Client: The target is an ESAT-6-like protein from Bacillaceae, with a lone tryptophan in a loop at one end of a mostly helical site. How does my 65-residue minibinder sit against it?

Target: MKFDVDQAISHARRLSQDADTLRDLKNSMEKYKGNIAAHWQATEVMYINDAIDHLSRKFYTLSQKLDEIGEDIVLTAHEIRNEEIEKEKAAADAAAAKSQ

Starting binder: LFEQLSEILDRILDDLGQIDKDDPIFARKIGKRIDEISDFVKEIKEEVKEVEELVDDFGEKNGLN

The predicted pose of the binder on its target:
Amino acid sequence: MKFDVDQAISHARRLSQDADTLRDLKNSMEKYKGNIAAHWQATEVMYINDAIDHLSRKFYTLSQKLDEIGEDIVLTAHEIRNEEIEKEKAAADAAAAKSQ
Amino acid sequence: LFEQLSEILDRILDDLGQIDKDDPIFARKIGKRIDEISDFVKEIKEEVKEVEELVDDFGEKNGLN
Repeated sequence: MKFDVDQAISHARRLSQDADTLRDLKNSMEKYKGNIAAHWQATEVMYINDAIDHLSRKFYTLSQKLDEIGEDIVLTAHEIRNEEIEKEKAAADAAAAKSQ
Repeated sequence: LFEQLSEILDRILDDLGQIDKDDPIFARKIGKRIDEISDFVKEIKEEVKEVEELVDDFGEKNGLN
């Protein structure tokens, strides 16, 4: 089975787009906290905002993880393709030797 | 907000699940990390639900429904 490098690169691009969306939603969570603070005066608001902060940090961490694995997917796909090229060359060389 | 948070996390799980792990080198170098990230996403999904419930409970107690 041949490895599909183009498909791997497409997967990496989708993960990068997901990372961008995570960062956008992190910003939306920051705005949400501001709206709560402006409209809600209860002491429970601080507890809710702490929970949102924790979630926001995890969204950022996840965005970093997706960017990092996306880069490694591309690098690994190229490594696999190079090994396939070397195997094809060896097979072609063997076939040519046999024909002679 | 919380619907959007859940939607992106579900999309990420689908995107990670579509990555082919059949190649031995790819499985060795990438496969475990895909699984670790998927577990982290599932953890975050549960946290989104917990935060949403917290917000809903606050609104119900304070008559903000």

Consultant: Its two helices lie along a hydrophobic strip edged with charges, running from the target's W40 past L55, F59 and L62 to I73, I80 and F3. All the structures and binding effects we discuss come from computation, not measurement.

Client: Each candidate mutates the working design, initially my starting binder. First is G59L, in the second helix, where the glycine has no steady target contact. Would that bind more strongly or more weakly?

Consultant: More strongly, the predictions suggest, so G59L joins the working design. The leucine makes no steady contact either. It may stabilize the helix, since leucine favors that shape more than glycine does.

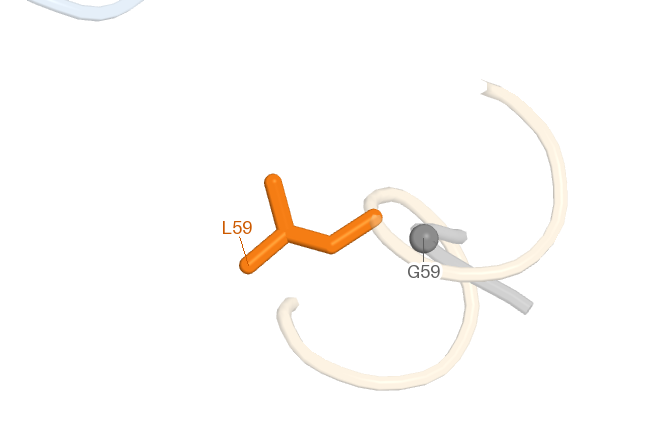
G59L, with no target residue near enough to draw; close-ups show old side chains in gray, new ones in orange and target residues in blue. In every panel, a dashed line is a polar contact in that particular model; some don't hold up in repeat predictions, and the text doesn't count them.

Client: In the second helix, I30 rests against target I69, D72, I73 and T76, and F40 against target K58, T61, L62 and K65. Would I30L+F40M disrupt binding?

Consultant: No, predicted binding looks undisturbed, and the working design stays. L30 lets go of T76 and M40 of K58, but both remain hydrophobic and keep their other partners, which probably suffices.

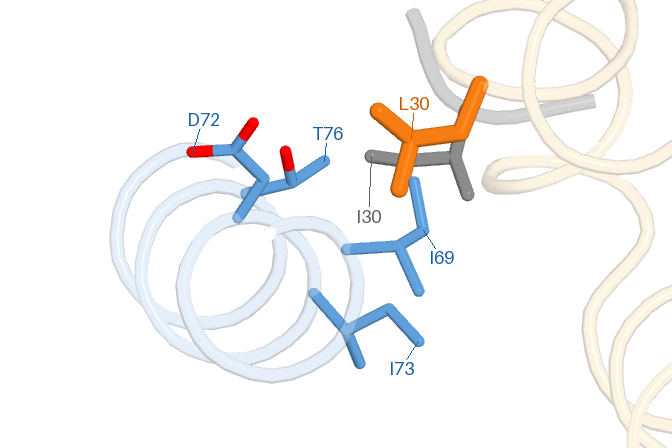
I30L beside target I69, D72, I73 and T76.

Client: Which way does affinity move with F40M+V51I? Further along that helix, V51 touches target A51 and L55.

Consultant: Nowhere in the model, so neither is kept. I51 has the same partners, and M40 again loses only K58. Apparently the binder can do without a ring at position 40.

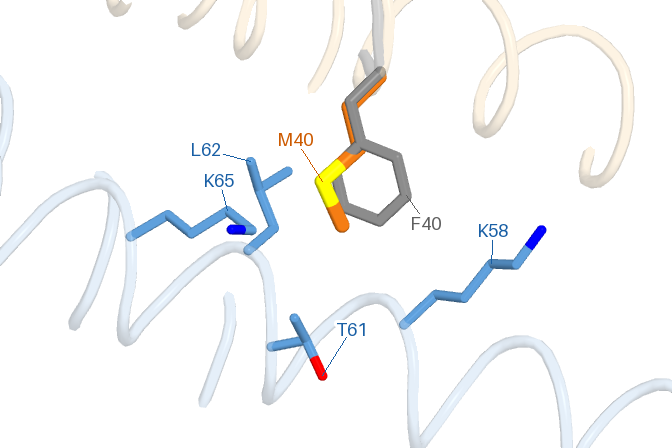
F40M beside target K58, T61, L62 and K65.

Client: Binder R33 lies against target I69 and forms a salt bridge with D72. Does R33H lose affinity?

Consultant: No, predicted affinity is preserved, with no gain to carry forward. Histidine keeps I69 but drops D72, suggesting that this bridge contributes little.

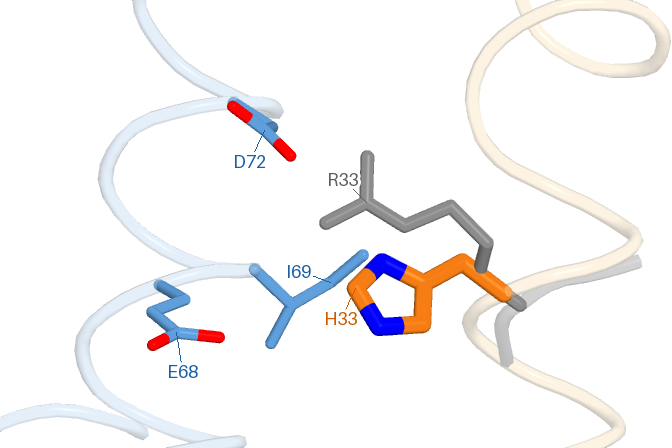
R33H near target E68, I69 and D72.

Client: In the first helix, L5 sits against target L25, M29 and F59, and I19 against target H11. Is L5Y+I19P stronger or weaker?

Consultant: Weaker by prediction, and it is set aside. Y5 keeps its partners and hydrogen-bonds to target S28, while P19 still touches H11. However, binder L1 loses target S28 and M29, and binder Q4 loses L25. Tyrosine may crowd the helix's start, or proline may distort its end; the pair doesn't tell us which.

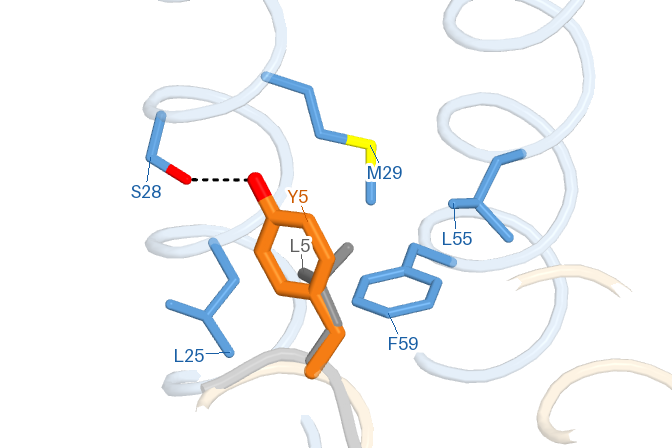
L5Y among target L25, S28, M29, L55 and F59.

Client: Would R33K+E47K disrupt binding? Besides R33's bridge, this involves second-helix E47, which hydrogen-bonds to target H54, touches L55 and pairs with K58.

Consultant: No, modelled binding holds level, so the working design stands. K33 keeps the D72 bridge, while K47 retains only L55. Binder E43 pairs with target K58, perhaps making up for the charge reversal.

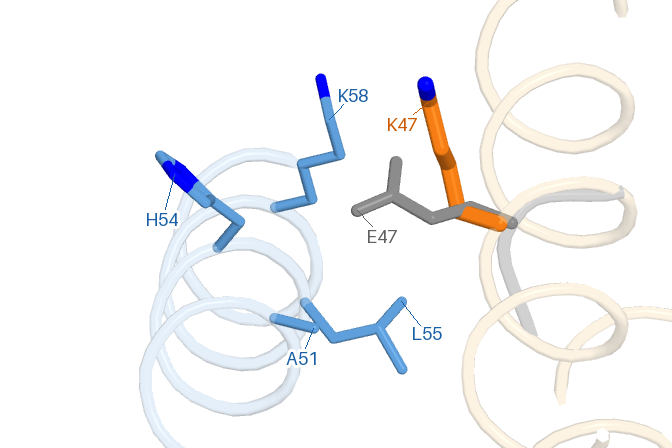
E47K near target A51, H54, L55 and K58.

Client: At opposite ends of the second helix, F26 contacts target F3, I73, T76 and I80, and F58 contacts target W40, E44 and I48. Where does F26Y+F58L take affinity?

Consultant: It stays put in the predictions, and neither is adopted. Y26 loses F3 and I73, and L58 loses W40. The thinner contacts don't explain the even result.

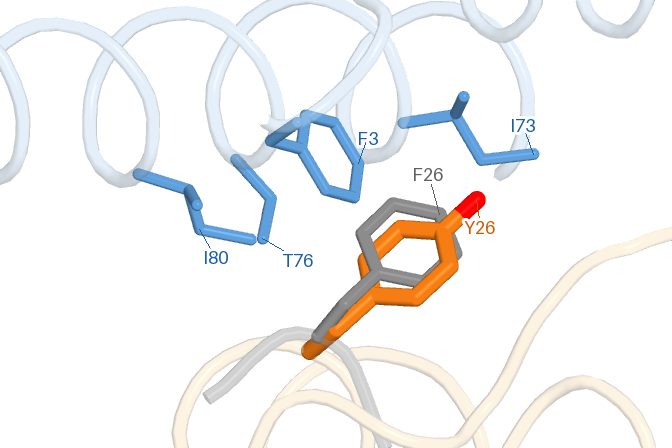
F26Y beside target F3, I73, T76 and I80.

Client: Binder K29 touches target T76 and pairs with E79, while mid-helix V48 meets target L55. Does K29S+V48W lose affinity?

Consultant: Yes, the predicted loss is large, and the pair is dropped. S29 has no bridge and only grazes T76. W48 reaches target M29, but binder L5, I8 and L9 lose target M29, L22 and F59, respectively. The bulky ring plausibly pushes the first helix away, though the serine could share the blame.

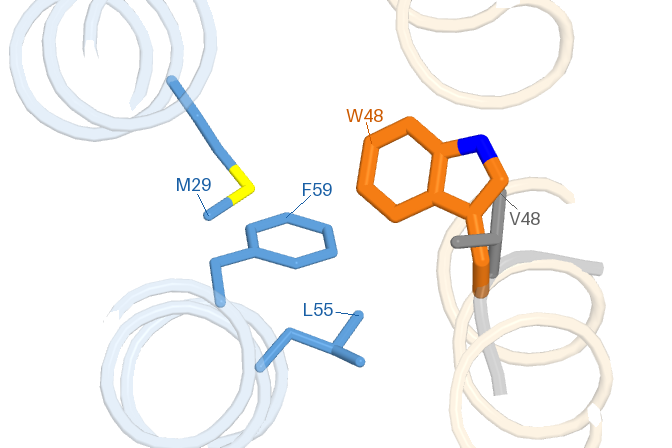
V48W among target M29, L55 and F59.

Client: First-helix L16 touches target L15, and R33 still pairs with target D72. Would L16F+R33E be stronger or weaker?

Consultant: Neither; it is predicted to be equivalent and isn't kept. F16 adds target L66, while E33 keeps I69 but puts a negative charge near D72. The added packing might offset repulsion, or charge here may matter little, as R33H suggests.

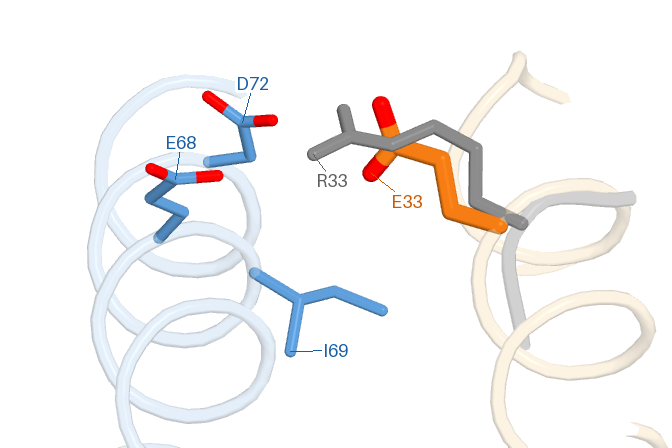
R33E near target E68, I69 and D72.

Client: D23, in the loop between the binder's helices, touches target F3 and I80 and sits near the like-charged E84. Would D23A disrupt binding?

Consultant: No, computed binding is about the same, so D23 remains. Alanine has no steady contact, and binder K29 loses its bridge to target E79. Relief from repulsion may balance those losses.

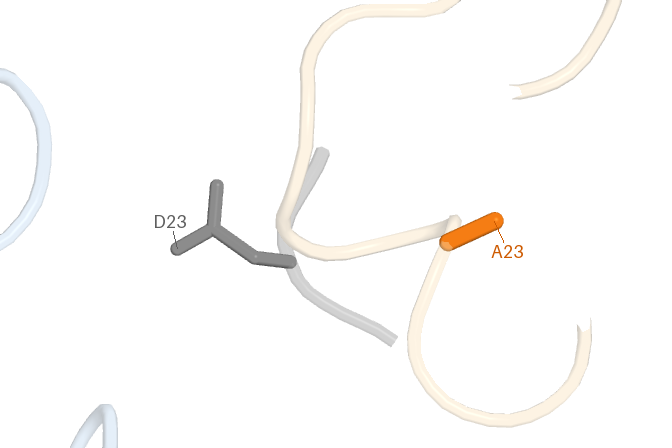
D23A, with the old binder laid onto the new pose and no target residue near enough to draw.

Client: Back to E47, with its links to target H54, L55 and K58. Which way does E47N move affinity?

Consultant: Neither way, as modelled, and we keep E47. Asparagine offers just a hydrogen bond to K58, which binder E43 again pairs with. An acid at position 47 seems optional.

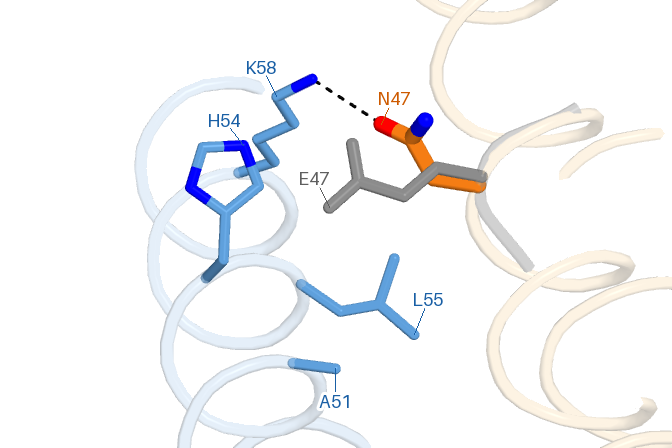
E47N near target A51, H54, L55 and K58.

Client: N62, late in the second helix, leans on target W40. Does N62L lose affinity?

Consultant: No, affinity is expected to hold, and the working design is unchanged. Leucine also touches W40 but finds no new partner, perhaps why its hydrophobicity earns nothing.

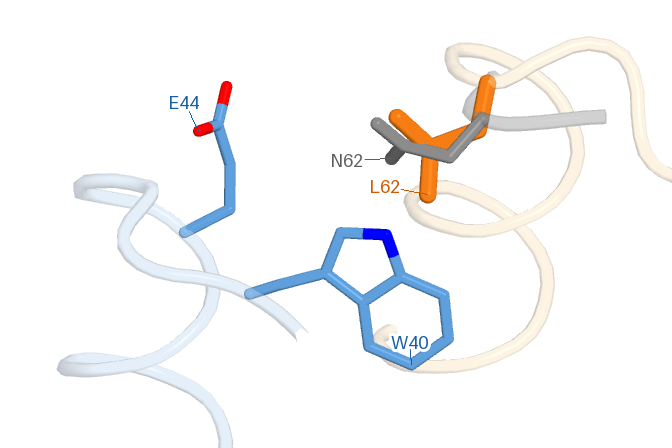
N62L beside target W40 and E44.

Client: In this comparison, first-helix R11 only brushes target D18, while R33 has its D72 bridge. Is R11L+R33K stronger or weaker?

Consultant: Equivalent, the model suggests, so neither is retained. L11 skims target R14 and D18, and K33 preserves the bridge. Position 11 looks peripheral.

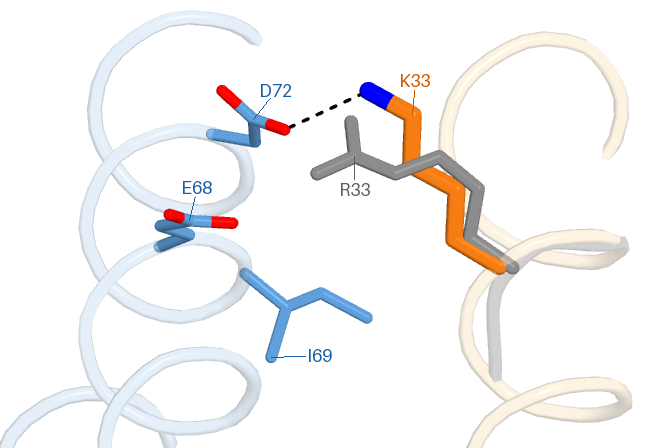
R33K near target E68, I69 and D72.

Client: Would L5M+V48F disrupt binding? Binder L5 meets target L25, M29 and F59, and V48 meets target L55.

Consultant: Yes, predicted binding suffers, and both are discarded. M5 keeps its partners and adds L55, which F48 also touches. The contacts show no clear fault, but larger side chains converging on L55 may crowd it.

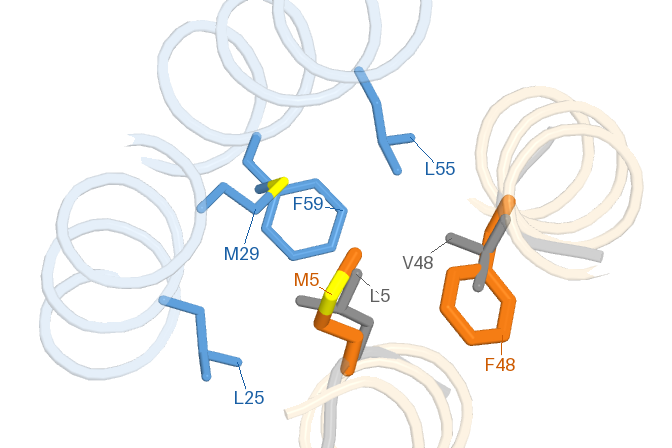
L5M+V48F among target L25, M29, L55 and F59.

Client: D22, ending the first helix, has no steady target contact, and K29 touches target T76 and pairs with E79. Where does affinity go with D22Q+K29R?

Consultant: Upward in the predictions, and both enter the working design. Q22 settles against target F3, Q7 and A8, hydrogen-bonding to Q7, H11 and the backbone of D4. R29 spans target T76 and I80 and pairs with E83 instead. Longer reach probably helps, with a neutral amide suiting the polar groups around Q22, but neither mutation can claim the gain alone.

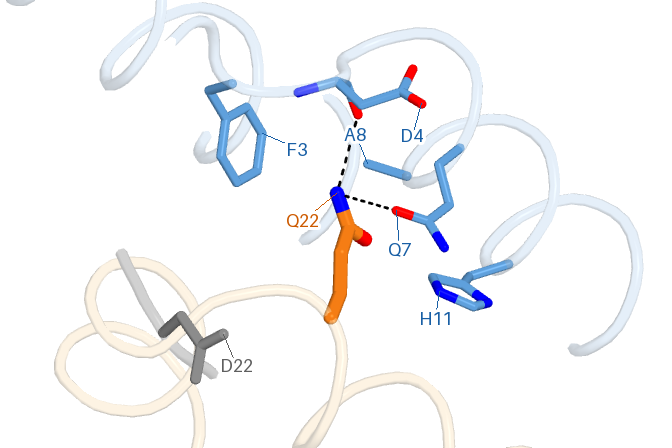
D22Q near target F3, D4, Q7, A8 and H11, with the old binder laid onto the new pose.

Client: Binder I30 now only grazes target I73 and T76. Does I30M lose affinity?

Consultant: No, computed affinity is preserved, and I30 stays. The flexible methionine reaches target I69, D72, I73 and T76, yet that fuller contact brings no evident benefit.

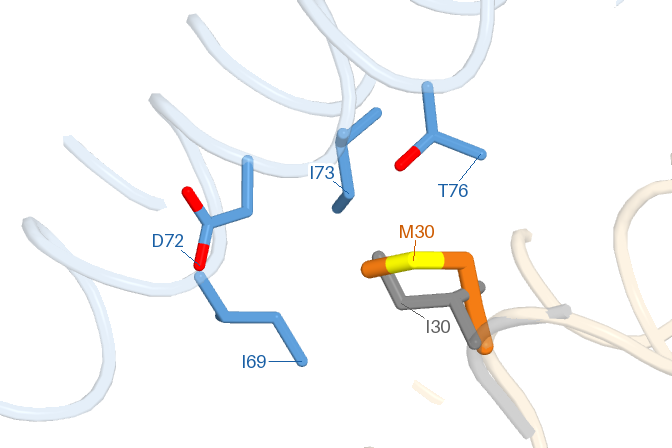
I30M beside target I69, D72, I73 and T76.

Client: Late in the second helix, L54 touches target Y47, and N62 touches target W40. Would L54M+N62W be stronger or weaker?

Consultant: Neither, by prediction, so we don't take them. M54 adds target I48 and A51, and W62 stays on W40, while binder V48 loses target F59. Extra bulk at this end seems tolerated but unrewarded.

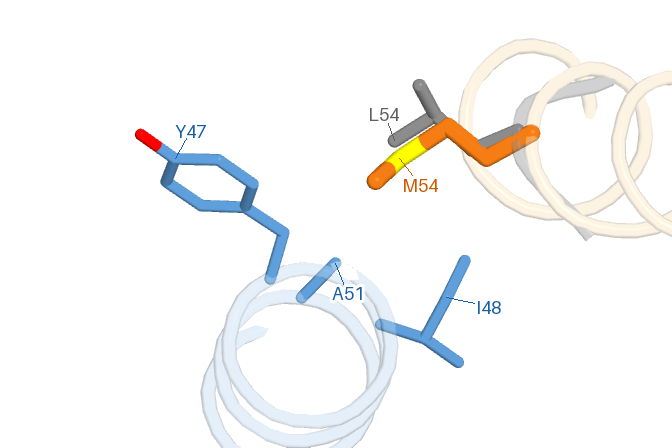
L54M beside target Y47, I48 and A51.

Client: Binder F26 now contacts target F3, A8, I73, T76 and I80, while I30 skims I73 and T76. Would F26I+I30R disrupt binding?

Consultant: Yes, binding is predicted to weaken, and the pair is dropped. R30 pairs with target D72 and hydrogen-bonds to T76, but I26 loses A8 and I80. Binder I19 also loses target L15 and I73, and Q22 its bond to target D4. The new polar links may not repay the looser packing, though the mutations' effects can't be separated.

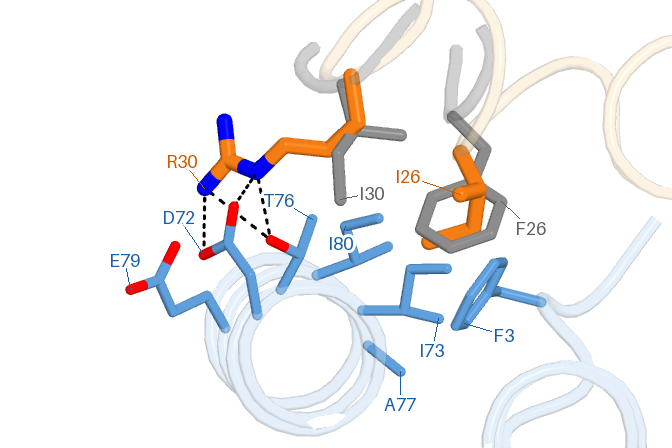
F26I+I30R near target F3, D72, I73, T76, A77, E79 and I80.

Client: Which design comes out best overall?

Consultant: The one carrying D22Q+K29R+G59L, which has a confidently modelled interface and is predicted to bind better than the start.

Final binder: LFEQLSEILDRILDDLGQIDKQDPIFARRIGKRIDEISDFVKEIKEEVKEVEELVDDFLEKNGLN

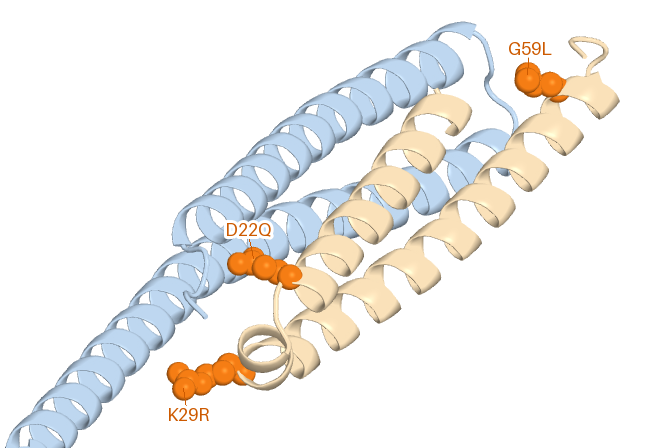
The whole final complex, with the target in pale blue, the binder in pale orange and side chains that differ from the start as orange spheres.

Client: So what does this target want from a binder?

Consultant: The predictions favor a close-fitting hydrophobic middle: binder L5, I8, L9 and I12 along target L22, L25, M29, F59 and L66, and binder I44 and V48 over L55, F59 and L62. At one end, binder F58 meets target W40, though leucine is tolerated. At the other, they favor an aromatic at binder 26, with glutamine at 22 bonding to target Q7 and H11 and arginine at 29 reaching target E83. Leucine is preferred to glycine at binder 59, probably for the helix's sake.

Binder 30 and 40 accept other hydrophobic side chains, and the salt bridges from 33 and 47 look dispensable. The predictions argue against aromatics at binder 48, enlarging 5, proline at 19, and F26I with I30R, though each of those warnings comes from paired mutations.